# Substitutions in a minibinder against a Nisaea phasin family protein

Target, a phasin family protein from Nisaea: MAKQENPFLNIDFQKIMTEFKMPGIDADALMNAQQKNIEAITAANQLAAEGMQAIGKRQAELFQQAIAESQKALGELMAQGAPEDRVAKQAETVKTTIERTVANIREISEMLAKSNQEAFDVINKRIAESLDEVQSLSSKK

Starting minibinder: GRRDRRERRERRERRARLAQRVIARAERRHAALQRRIAGAGGGSPDLIREILLAPLEDAPVVIEVILLVAPD

Modelled complex:
């Protein structure tokens, strides 16, 4: 690549930095820092994608539980002959369905927050490294 | 009489068919969401919003089925 994800044909950042070098700037250090930044962003995106797939799997499990409960209620009501008991059971089922819905939203929200935190931690660590690198350059003078 | 019992049975069976359609529609919508999640390289804002709202779309399905099969 230089690889090159670089669809920019033969763009060579090393050559560009050499031709337009500014006094007091270490071109090799800047290129290395930029490569590290790209790697951190790529890793954070991969963590976010993995988190999204885990969240989708959990959401599918929760949906299947809701459908199974609906099918069970339909089967029981079609087989039942005593309607008064079914009204009370039906109200209880609606109540528990609402309670489960709130819990499911909380669980998915917590999984999303955790996934975002993991990706952010990768970026935050890279930011801290970048600050140390800048301080090291200042000390070298 | 006999005619009244037949009419009650036919209404119940119609409600059951409607409940099955509600379930099937929800399953198709969910399958479409899962295909989008599997095909995404990362979460877009629209996909994230849809995932967070999915439980709010699932609850009406369960409740609607329960109400459709309610006793007369």
């Amino acid at each position: 690549m230089a690889k090159q994800e670089n669809p920019f044909l033969n763009i060579d950042f090393q050559k560009i930095m050499t031709e337009f070098k500014m006094p007091g700037i270490d071109a090799d250090a800047l290129m290395n820092a930029q490569q590290k930044n790209i790697e951190a962003i790529t890793a954070a995106n991969q963590l976010a994608a993995e988190g999204m797939q885990a969240i989708g799997k959990r959401q599918a499990e929760l949906f299947q539980q809701a459908i199974a409960e609906s099918q069970k209620a339909l089967g029981e009501l079609m087989a039942q002959g005593a309607p008064e008991d079914r009204v009370a059971k039906q109200a209880e089922t609606v109540k528990t369905t609402i309670e489960r819905t709130v819990a499911n939203i909380r669980e998915i929200s917590e999984m999303l927050a955790k996934s975002n935190q993991e990706a952010f931690d990768v970026i935050n660590k890279r930011i801290a490294e970048s600050l140390d690198e800048v301080q090291s350059l200042s000390s070298k003078k | 009489g006999r005619r009244d019992r037949r009419e009650r049975r036919e209404r119940r069976e119609r409600r059951a068919r409607l409940a099955q359609r509600v379930i099937a529609r929800a399953e198709r919508r969910h399958a479409a969401l899962q295909r989008r999640i599997a095909g995404a390289g990362g979460g877009s804002p629209d996909l994230i919003r849809e995932i967070l709202l999915a439980p709010l779309e699932d609850a009406p399905v369960v409740i609607e089925v329960i109400l459709l099969v309610a006793p007369d």

All structures and effects on binding described here were predicted by computer, and none was measured.

Design 1. Gln20Met, in the binder's first helix, replaced a glutamine that lay against target Leu74. Predicted binding was unchanged from the starting sequence, which remained the reference, the best design so far. Methionine only grazed Leu74, so its greater hydrophobicity apparently found little use.

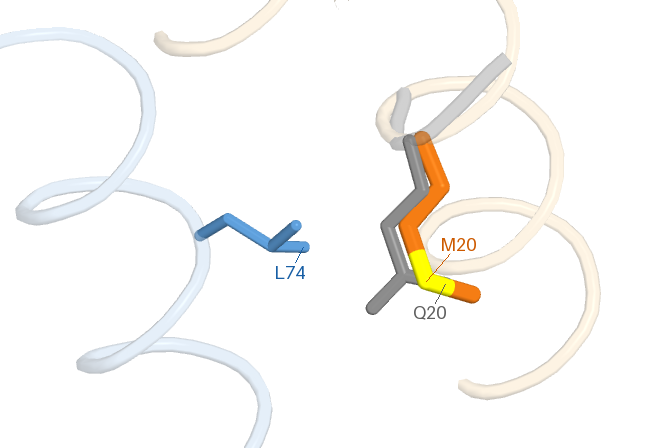
Gln20Met beside target Leu74, with the old side chain in gray, the new one in orange and the target in blue. The close-ups each come from a single predicted structure, whose polar contacts are dashed; only those that persist from model to model count as bonds in the text.

Design 2. Asp58Tyr and Ile66Arg altered the second helix. Asp58 had hydrogen-bonded to target Gln59 and touched Phe63, while Ile66 had rested on target Gln90, Thr93 and Val94. The pair was predicted to impair binding and was dropped. The model could not place this binder reliably, so its contacts were unknown. A bulky ring at 58 or a charge in a partly nonpolar site at 66 could have been responsible.

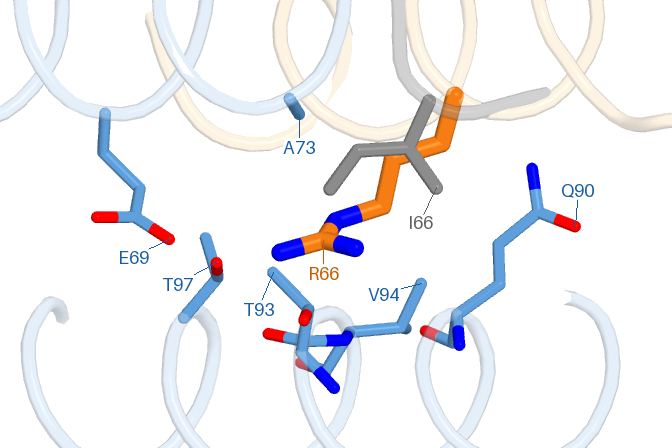
Ile66Arg overlaid on the reference pose, with target Gln90, Thr93, Val94 and Thr97.

Design 3. Ile37Val shortened a first-helix residue that touched target Gly56, and Leu52Tyr enlarged a second-helix residue that met target Ile108 and Ser109. Predicted binding was unchanged, and the reference stood. Val37 barely reached the target, while Tyr52 lay across target Ile105, Ser109 and Leu112. That surface seemed open enough to accept a ring.

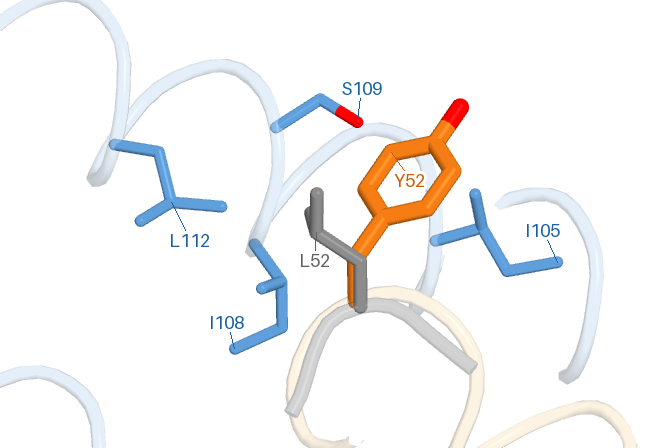
Leu52Tyr with target Ile105, Ile108, Ser109 and Leu112.

Design 4. Ile66Val removed one methyl group from the second-helix residue facing target Gln90, Thr93 and Val94. Predicted binding was stronger, and this design became the reference. Val66 kept Gln90 and Thr93 but lost Val94, and binder Pro71 gained a contact with target Arg86. The smaller branched side chain may have let this end of the binder settle more comfortably.

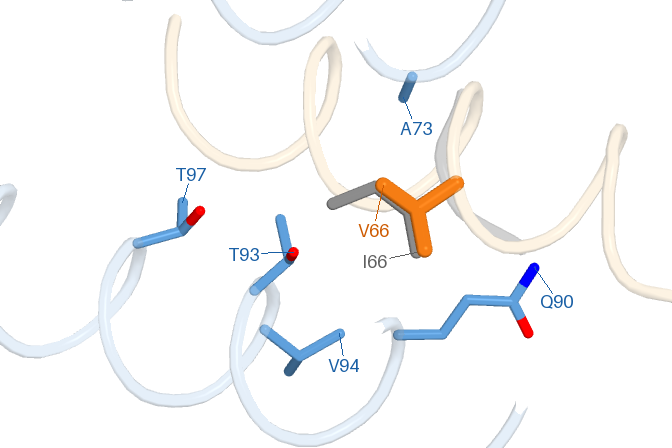
Ile66Val with target Gln90, Thr93, Val94 and Thr97.

Design 5. Gln34Tyr, in the first helix, was combined with Pro55Ser and Leu56Ile in the second. Gln34 had hydrogen-bonded to the backbone of target Gly56, Pro55 had touched target Asn104 and Ile105, and Leu56 had also touched Ile105. The set was computed to be unfavorable and was not kept. Tyr34 made no lasting contact, Ser55 hydrogen-bonded to target Gln59, and Ile56 stayed on Ile105. The new polar bond may have been poor compensation for proline's packing, although no single substitution could be blamed.

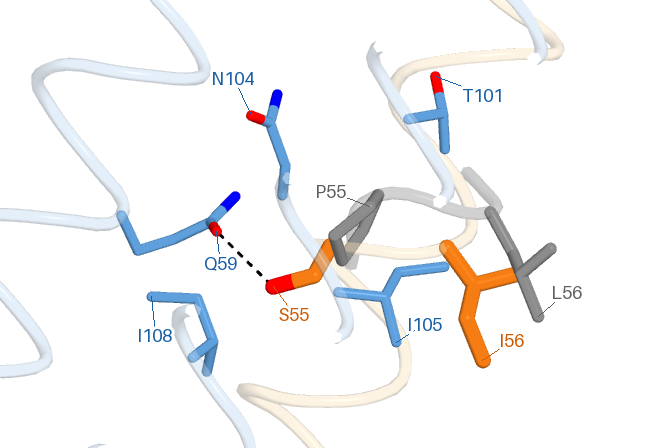
Pro55Ser and Leu56Ile with target Gln59, Asn104 and Ile105.

Design 6. Leu33Phe changed a first-helix residue that brushed target Gln59, and Gly41Pro changed a residue in the loop between the helices that brushed target Asn45 and Ala49. Together they were predicted to be tolerated, without displacing the reference. Phe33 settled against Gln59 and Pro41 against Ala49. The backbone of binder Ile51 gained a hydrogen bond to target Gln59 while that of Ile37 lost one to target Gln53, so gains and losses may have canceled.

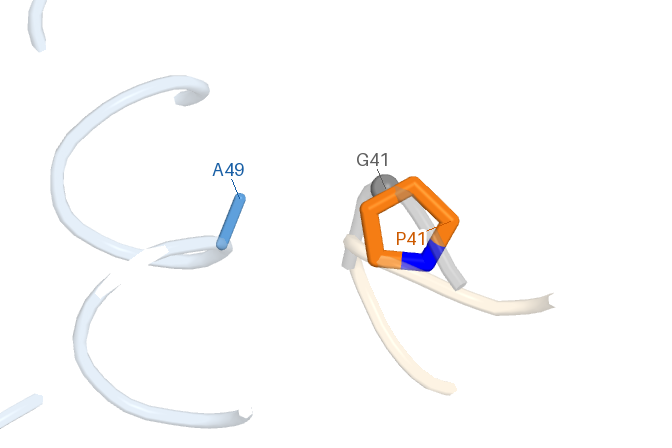
Gly41Pro beside target Ala49.

Design 7. Ala38Ser, in the first helix, and Gly41Ser, in the loop, replaced residues on the fringe of the interface. Ala38 had grazed target Gln53, and Gly41 target Asn45 and Ala49. Predicted binding stayed about level, and neither was retained. Ser38 had no persistent partner and Ser41 kept the same faint contacts, suggesting that the hydroxyl groups added little.

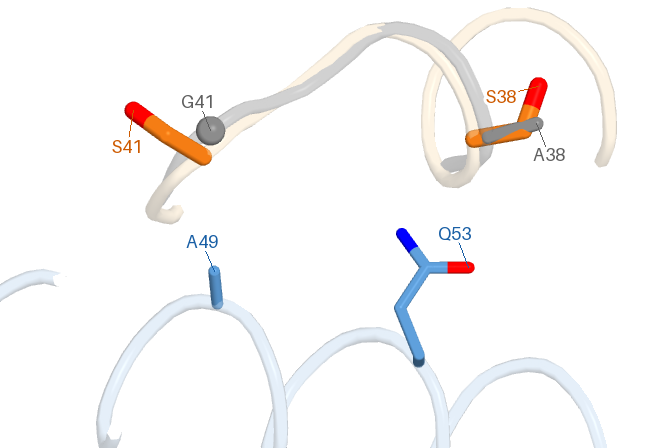
Gly41Ser and Ala38Ser with target Ala49 and Gln53.

Design 8. His30Phe, in the first helix, came with Ala59Gln and Val61Gln in the second. His30 had lain on target Ala60 and Phe63, Ala59 had touched target Thr101, and Val61 had skimmed target Ile67 and Ser70. Predicted binding was weaker, so the reference was kept. Phe30 added a contact with target Gln59, binder Gln59 stayed on Thr101, and Gln61 only skimmed Ser70. Long polar side chains may have fitted poorly in place of two small nonpolar ones, but their effect could not be separated from that of Phe30.

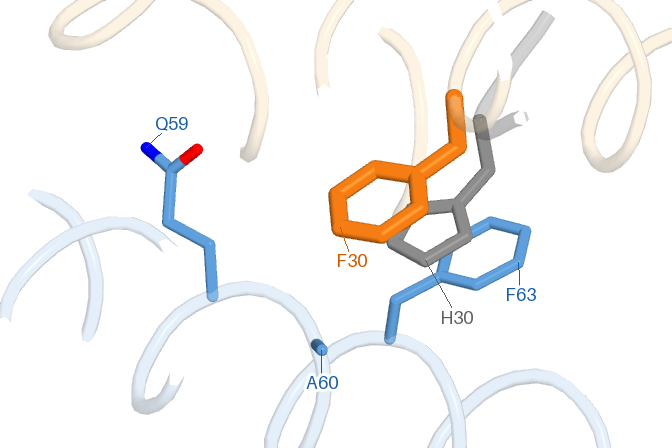
His30Phe with target Gln59, Ala60 and Phe63.

Design 9. Glu27Gln in the first helix, Gly43Ala in the loop and Asp58Gly in the second helix were made together. Glu27 had touched target Phe63, Gly43 had grazed target Met52, and Asp58 had hydrogen-bonded to target Gln59. Predicted binding was reduced, and the set was discarded. Gln27 additionally reached target Ile67 and Ala43 met Met52, but Gly58 only brushed target Ala66. Glycine was a plausible cause, since it removed the side-chain hydrogen bond and tends to destabilize helices.

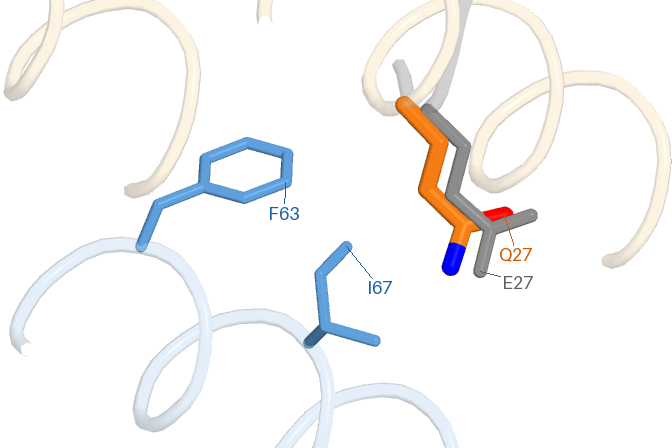
Glu27Gln with target Phe63 and Ile67.

Design 10. Leu56Phe and Val62Phe put two rings into the second helix, where Leu56 had touched target Ile105 and Val62 had sat among target Ala66, Glu69 and Thr97. This was predicted to be very damaging, and the reference stood. Phe56 remained on Ile105, but Phe62 shifted to target Ala66, Ile67 and Ser70. Binder Ile63, Val65 and Val69 each lost a contact, as though the ring at 62 had wedged the helix away from the target.

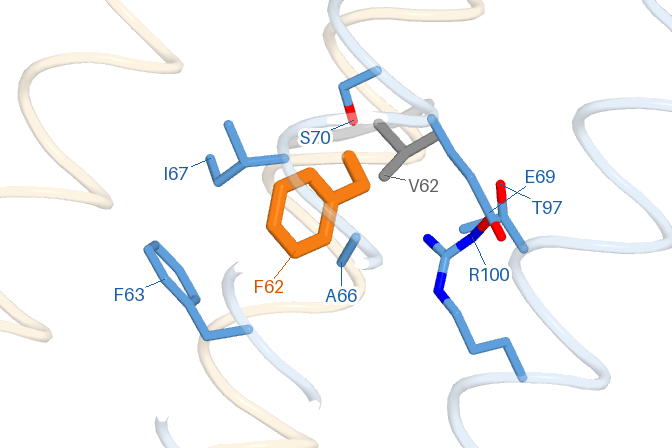
Val62Phe with target Ala66, Ile67, Glu69, Ser70 and Thr97.

Design 11. Arg12Leu changed a first-helix residue touching target Leu77, and Ile48Tyr a second-helix residue touching target Leu112. The pair had no clear effect on predicted binding and was not carried forward. Leu12 kept its partner, while Tyr48 spanned target Met52 and Leu112. Both positions lay toward the ends of the interface, where there was probably room for different shapes.

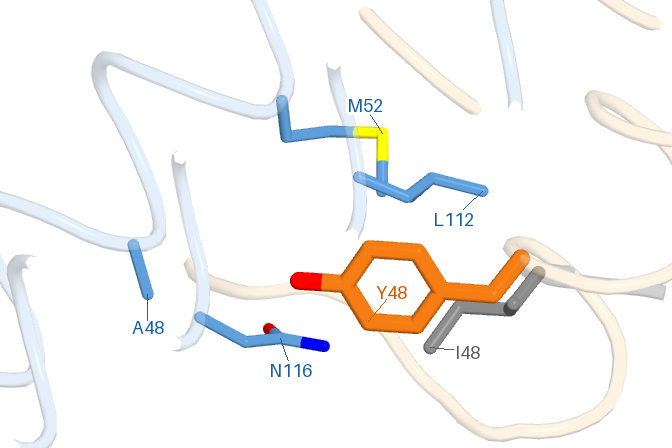
Ile48Tyr with target Ala48, Met52, Leu112 and Asn116.

Design 12. Asp58Phe, on its own, replaced the second-helix aspartate that hydrogen-bonded to target Gln59. Predicted binding was much weaker, and Asp58 was kept. As in design 2, no reliable bound arrangement emerged. Here the loss could be assigned to position 58, which apparently suited a short polar side chain far better than an aromatic ring.

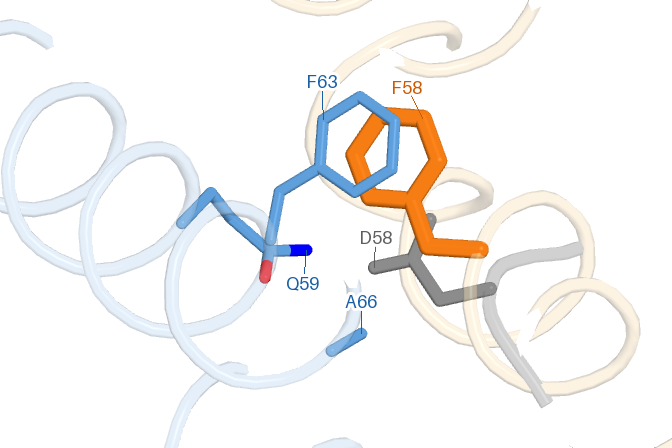
Asp58Phe with target Gln59, Phe63 and Ala66.

Design 13. Leu33Gln in the first helix and Gly43Pro in the loop were combined with Leu47Ile in the second helix. Leu33 had grazed target Gln59, Gly43 had grazed target Met52, and Leu47 had lacked a consistent partner. The combination was predicted to improve binding and became the reference. Gln33 made no lasting contact, Pro43 rested on target Ala48 and Met52, and Ile47 brushed Met52. Binder Ile51 gained contacts with target Ile55 and Gln59, including a backbone hydrogen bond to the latter, while binder Gln34 and Ile37 lost their hydrogen bonds. Proline may have stiffened the loop against a nonpolar patch, though it was never tested alone.

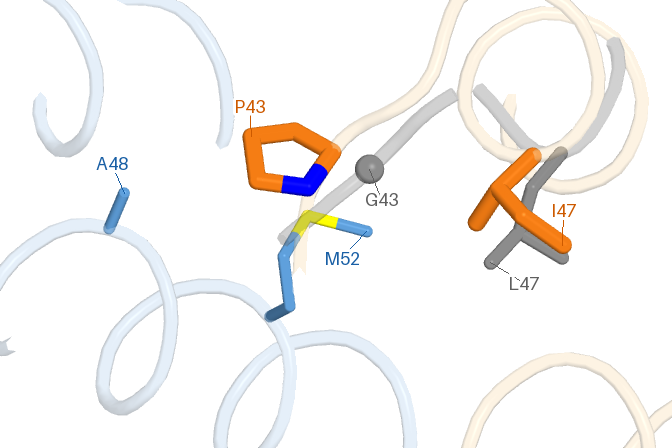
Gly43Pro and Leu47Ile with target Ala48 and Met52.

Design 14. His30Asn shrank the first-helix residue on target Ala60 and Phe63. Ile51Phe enlarged the second-helix residue that fitted against target Met52, Ile55 and Gln59. The pair was computed to be highly unfavorable and was dropped. Asn30 kept only Phe63, while Phe51 added target Gly56 but lost the backbone hydrogen bond to Gln59. The ring may have crowded a snug site, or asparagine may have covered too little surface.

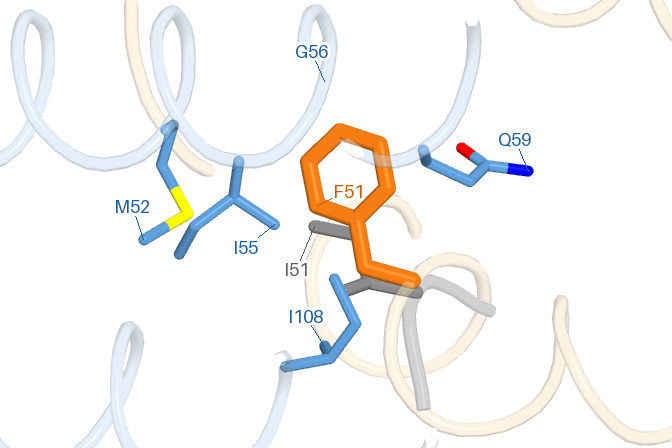
Ile51Phe with target Met52, Ile55, Gly56 and Gln59.

Design 15. Gln33Phe, in the first helix, and Pro60Leu, in the second, replaced two residues with no regular target contact. Predicted binding was improved, and both entered the reference. Phe33 lay against target Gln59, binder Gln34 and Ile37 regained their contacts with target Gly56, and Leu60 made no steady contact. Removing a proline from within a helix may have steadied the binder. Phe33 could also have helped, although its earlier appearance, in design 6, had brought no net gain.

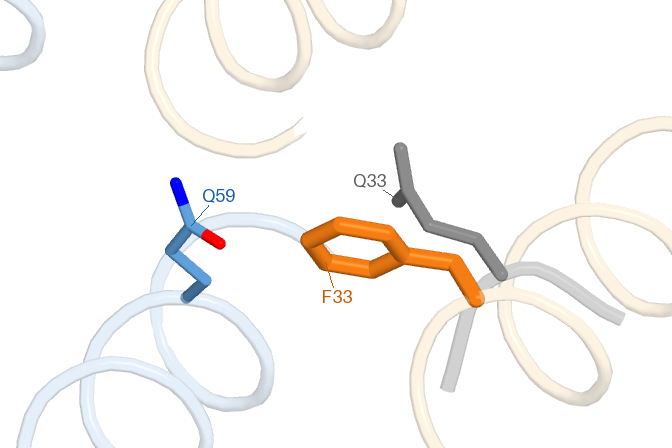
Gln33Phe beside target Gln59.

Design 16. Gln34Met replaced the first-helix glutamine that hydrogen-bonded to the backbone of target Gly56. The substitution was predicted to be neutral, and Gln34 stayed. Met34 lay against Gly56 without the bond, suggesting that packing by a flexible side chain of similar length served about equally well.

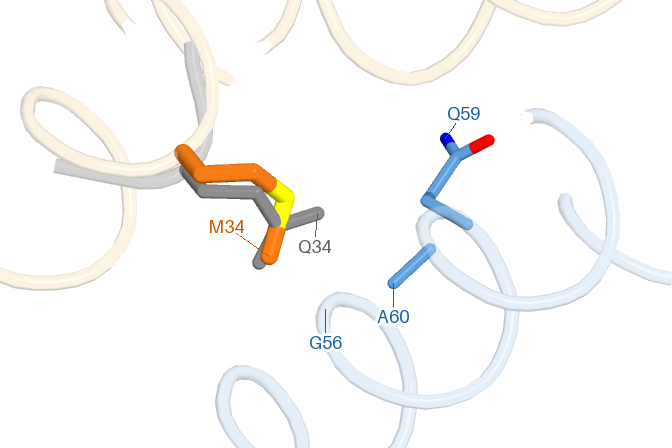
Gln34Met with target Gly56, Gln59 and Ala60.

Design 17. Ile37Leu, in the first helix, accompanied Ile51Asp and Leu56Ala in the second. Ile37 had touched target Met52 and Gly56, Ile51 had met target Met52, Ile55 and Gln59, and Leu56 had grazed target Thr101. Predicted binding was sharply reduced, leaving the reference in place. Leu37 kept only Gly56, Asp51 kept only Ile55, and Ala56 still grazed Thr101. The likeliest cost was placing a charge against a largely hydrophobic patch, though the other substitutions may have contributed.

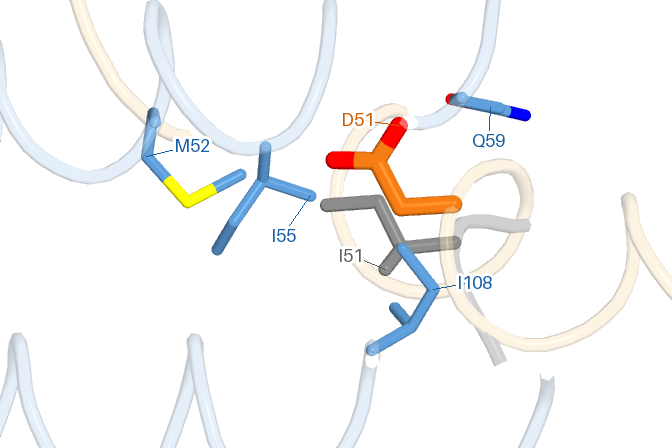
Ile51Asp with target Met52, Ile55, Gln59 and Ile108.

Design 18. Asp58Met and Val65His, in the second helix, were joined by Ala70His in the tail beyond it. In this reference Asp58 lay against target Phe63 and Ala66, Val65 touched target Ser70, and Ala70 brushed target Gln90. The set was predicted to impair binding severely and was not kept. Met58 met target Gln59, Leu62 and Phe63, His65 hydrogen-bonded to Ser70 and reached Gln71 and Leu74, and His70 grazed target Arg86 and Gln90. Meanwhile binder Arg12, Gln20 and Ile23 each lost a contact, so the larger side chains may have displaced the first helix.

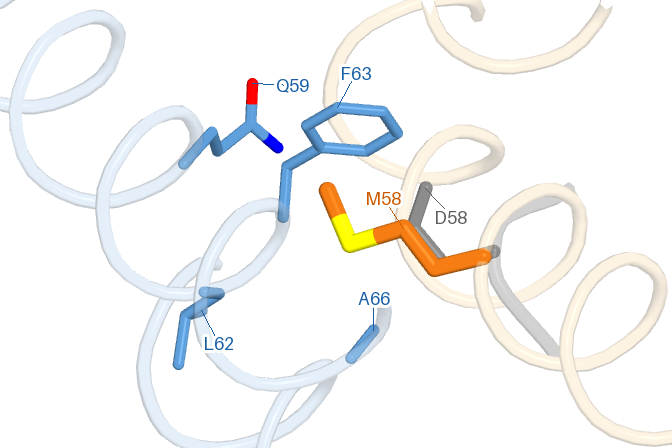
Asp58Met with target Gln59, Leu62, Phe63 and Ala66.

Design 19. Gln20Met was made in the current reference, where first-helix Gln20 still touched target Leu74. Predicted binding hardly moved, and Gln20 was retained. This time methionine made full contact with Leu74, yet the result matched design 1, suggesting that this position had little preference between the two residues.

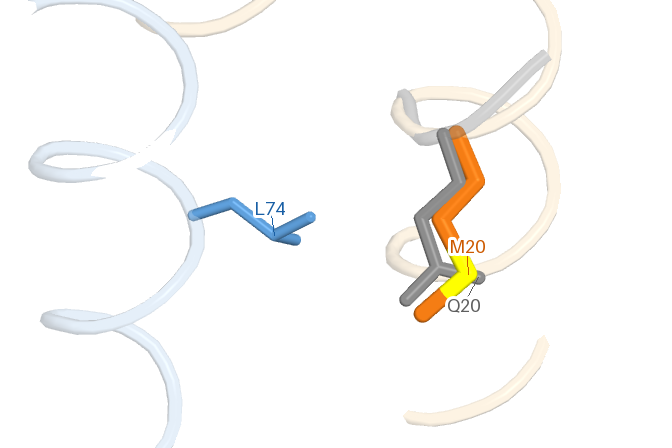
Gln20Met beside target Leu74.

The best design overall was design 15: GRRDRRERRERRERRARLAQRVIARAERRHAAFQRRIAGAGGPSPDIIREILLAPLEDALVVIEVVLLVAPD

It differed from the start by Leu33Phe, Gly43Pro, Leu47Ile, Pro60Leu and Ile66Val. Its predicted binding was much stronger, and its interface was modelled with confidence.

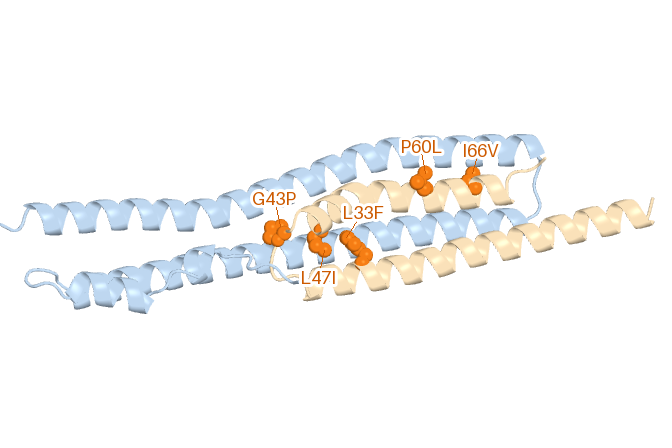
The final complex, with the target in pale blue, the binder in pale orange and the side chains that differ from the start as orange spheres.

The predictions favored two binder helices laid along the target's helices, with compact side chains where the fit was close. Target Met52 and Ile55 formed a hydrophobic patch served by binder Ile51, with Ile37, Pro43 and Ile47 also covering Met52. Target Phe63 was surrounded by binder Ala26, Glu27, His30 and Asp58. Farther along the second helix, the small nonpolar Pro55, Ala59, Val62, Val65, Val66 and Val69 followed the target surface. Valine was preferred to isoleucine at 66, and the designs that improved also brought in proline in the loop at 43, and leucine in place of the helical proline at 60 together with phenylalanine at 33.

The clearest thing to avoid was an aromatic ring at binder position 58, and every design that replaced Asp58 had weaker predicted binding. Evidence from combined substitutions also argued against a ring or a charge at 51, added bulk at 62 or 65, and replacing His30. Binder positions 12, 20, 41, 48 and 52 accepted the alternatives tried, as did 34 with methionine, but without predicted benefit. Extra contacts often came with no gain, and the predictions favored side chains that fitted while leaving both helices seated on the target.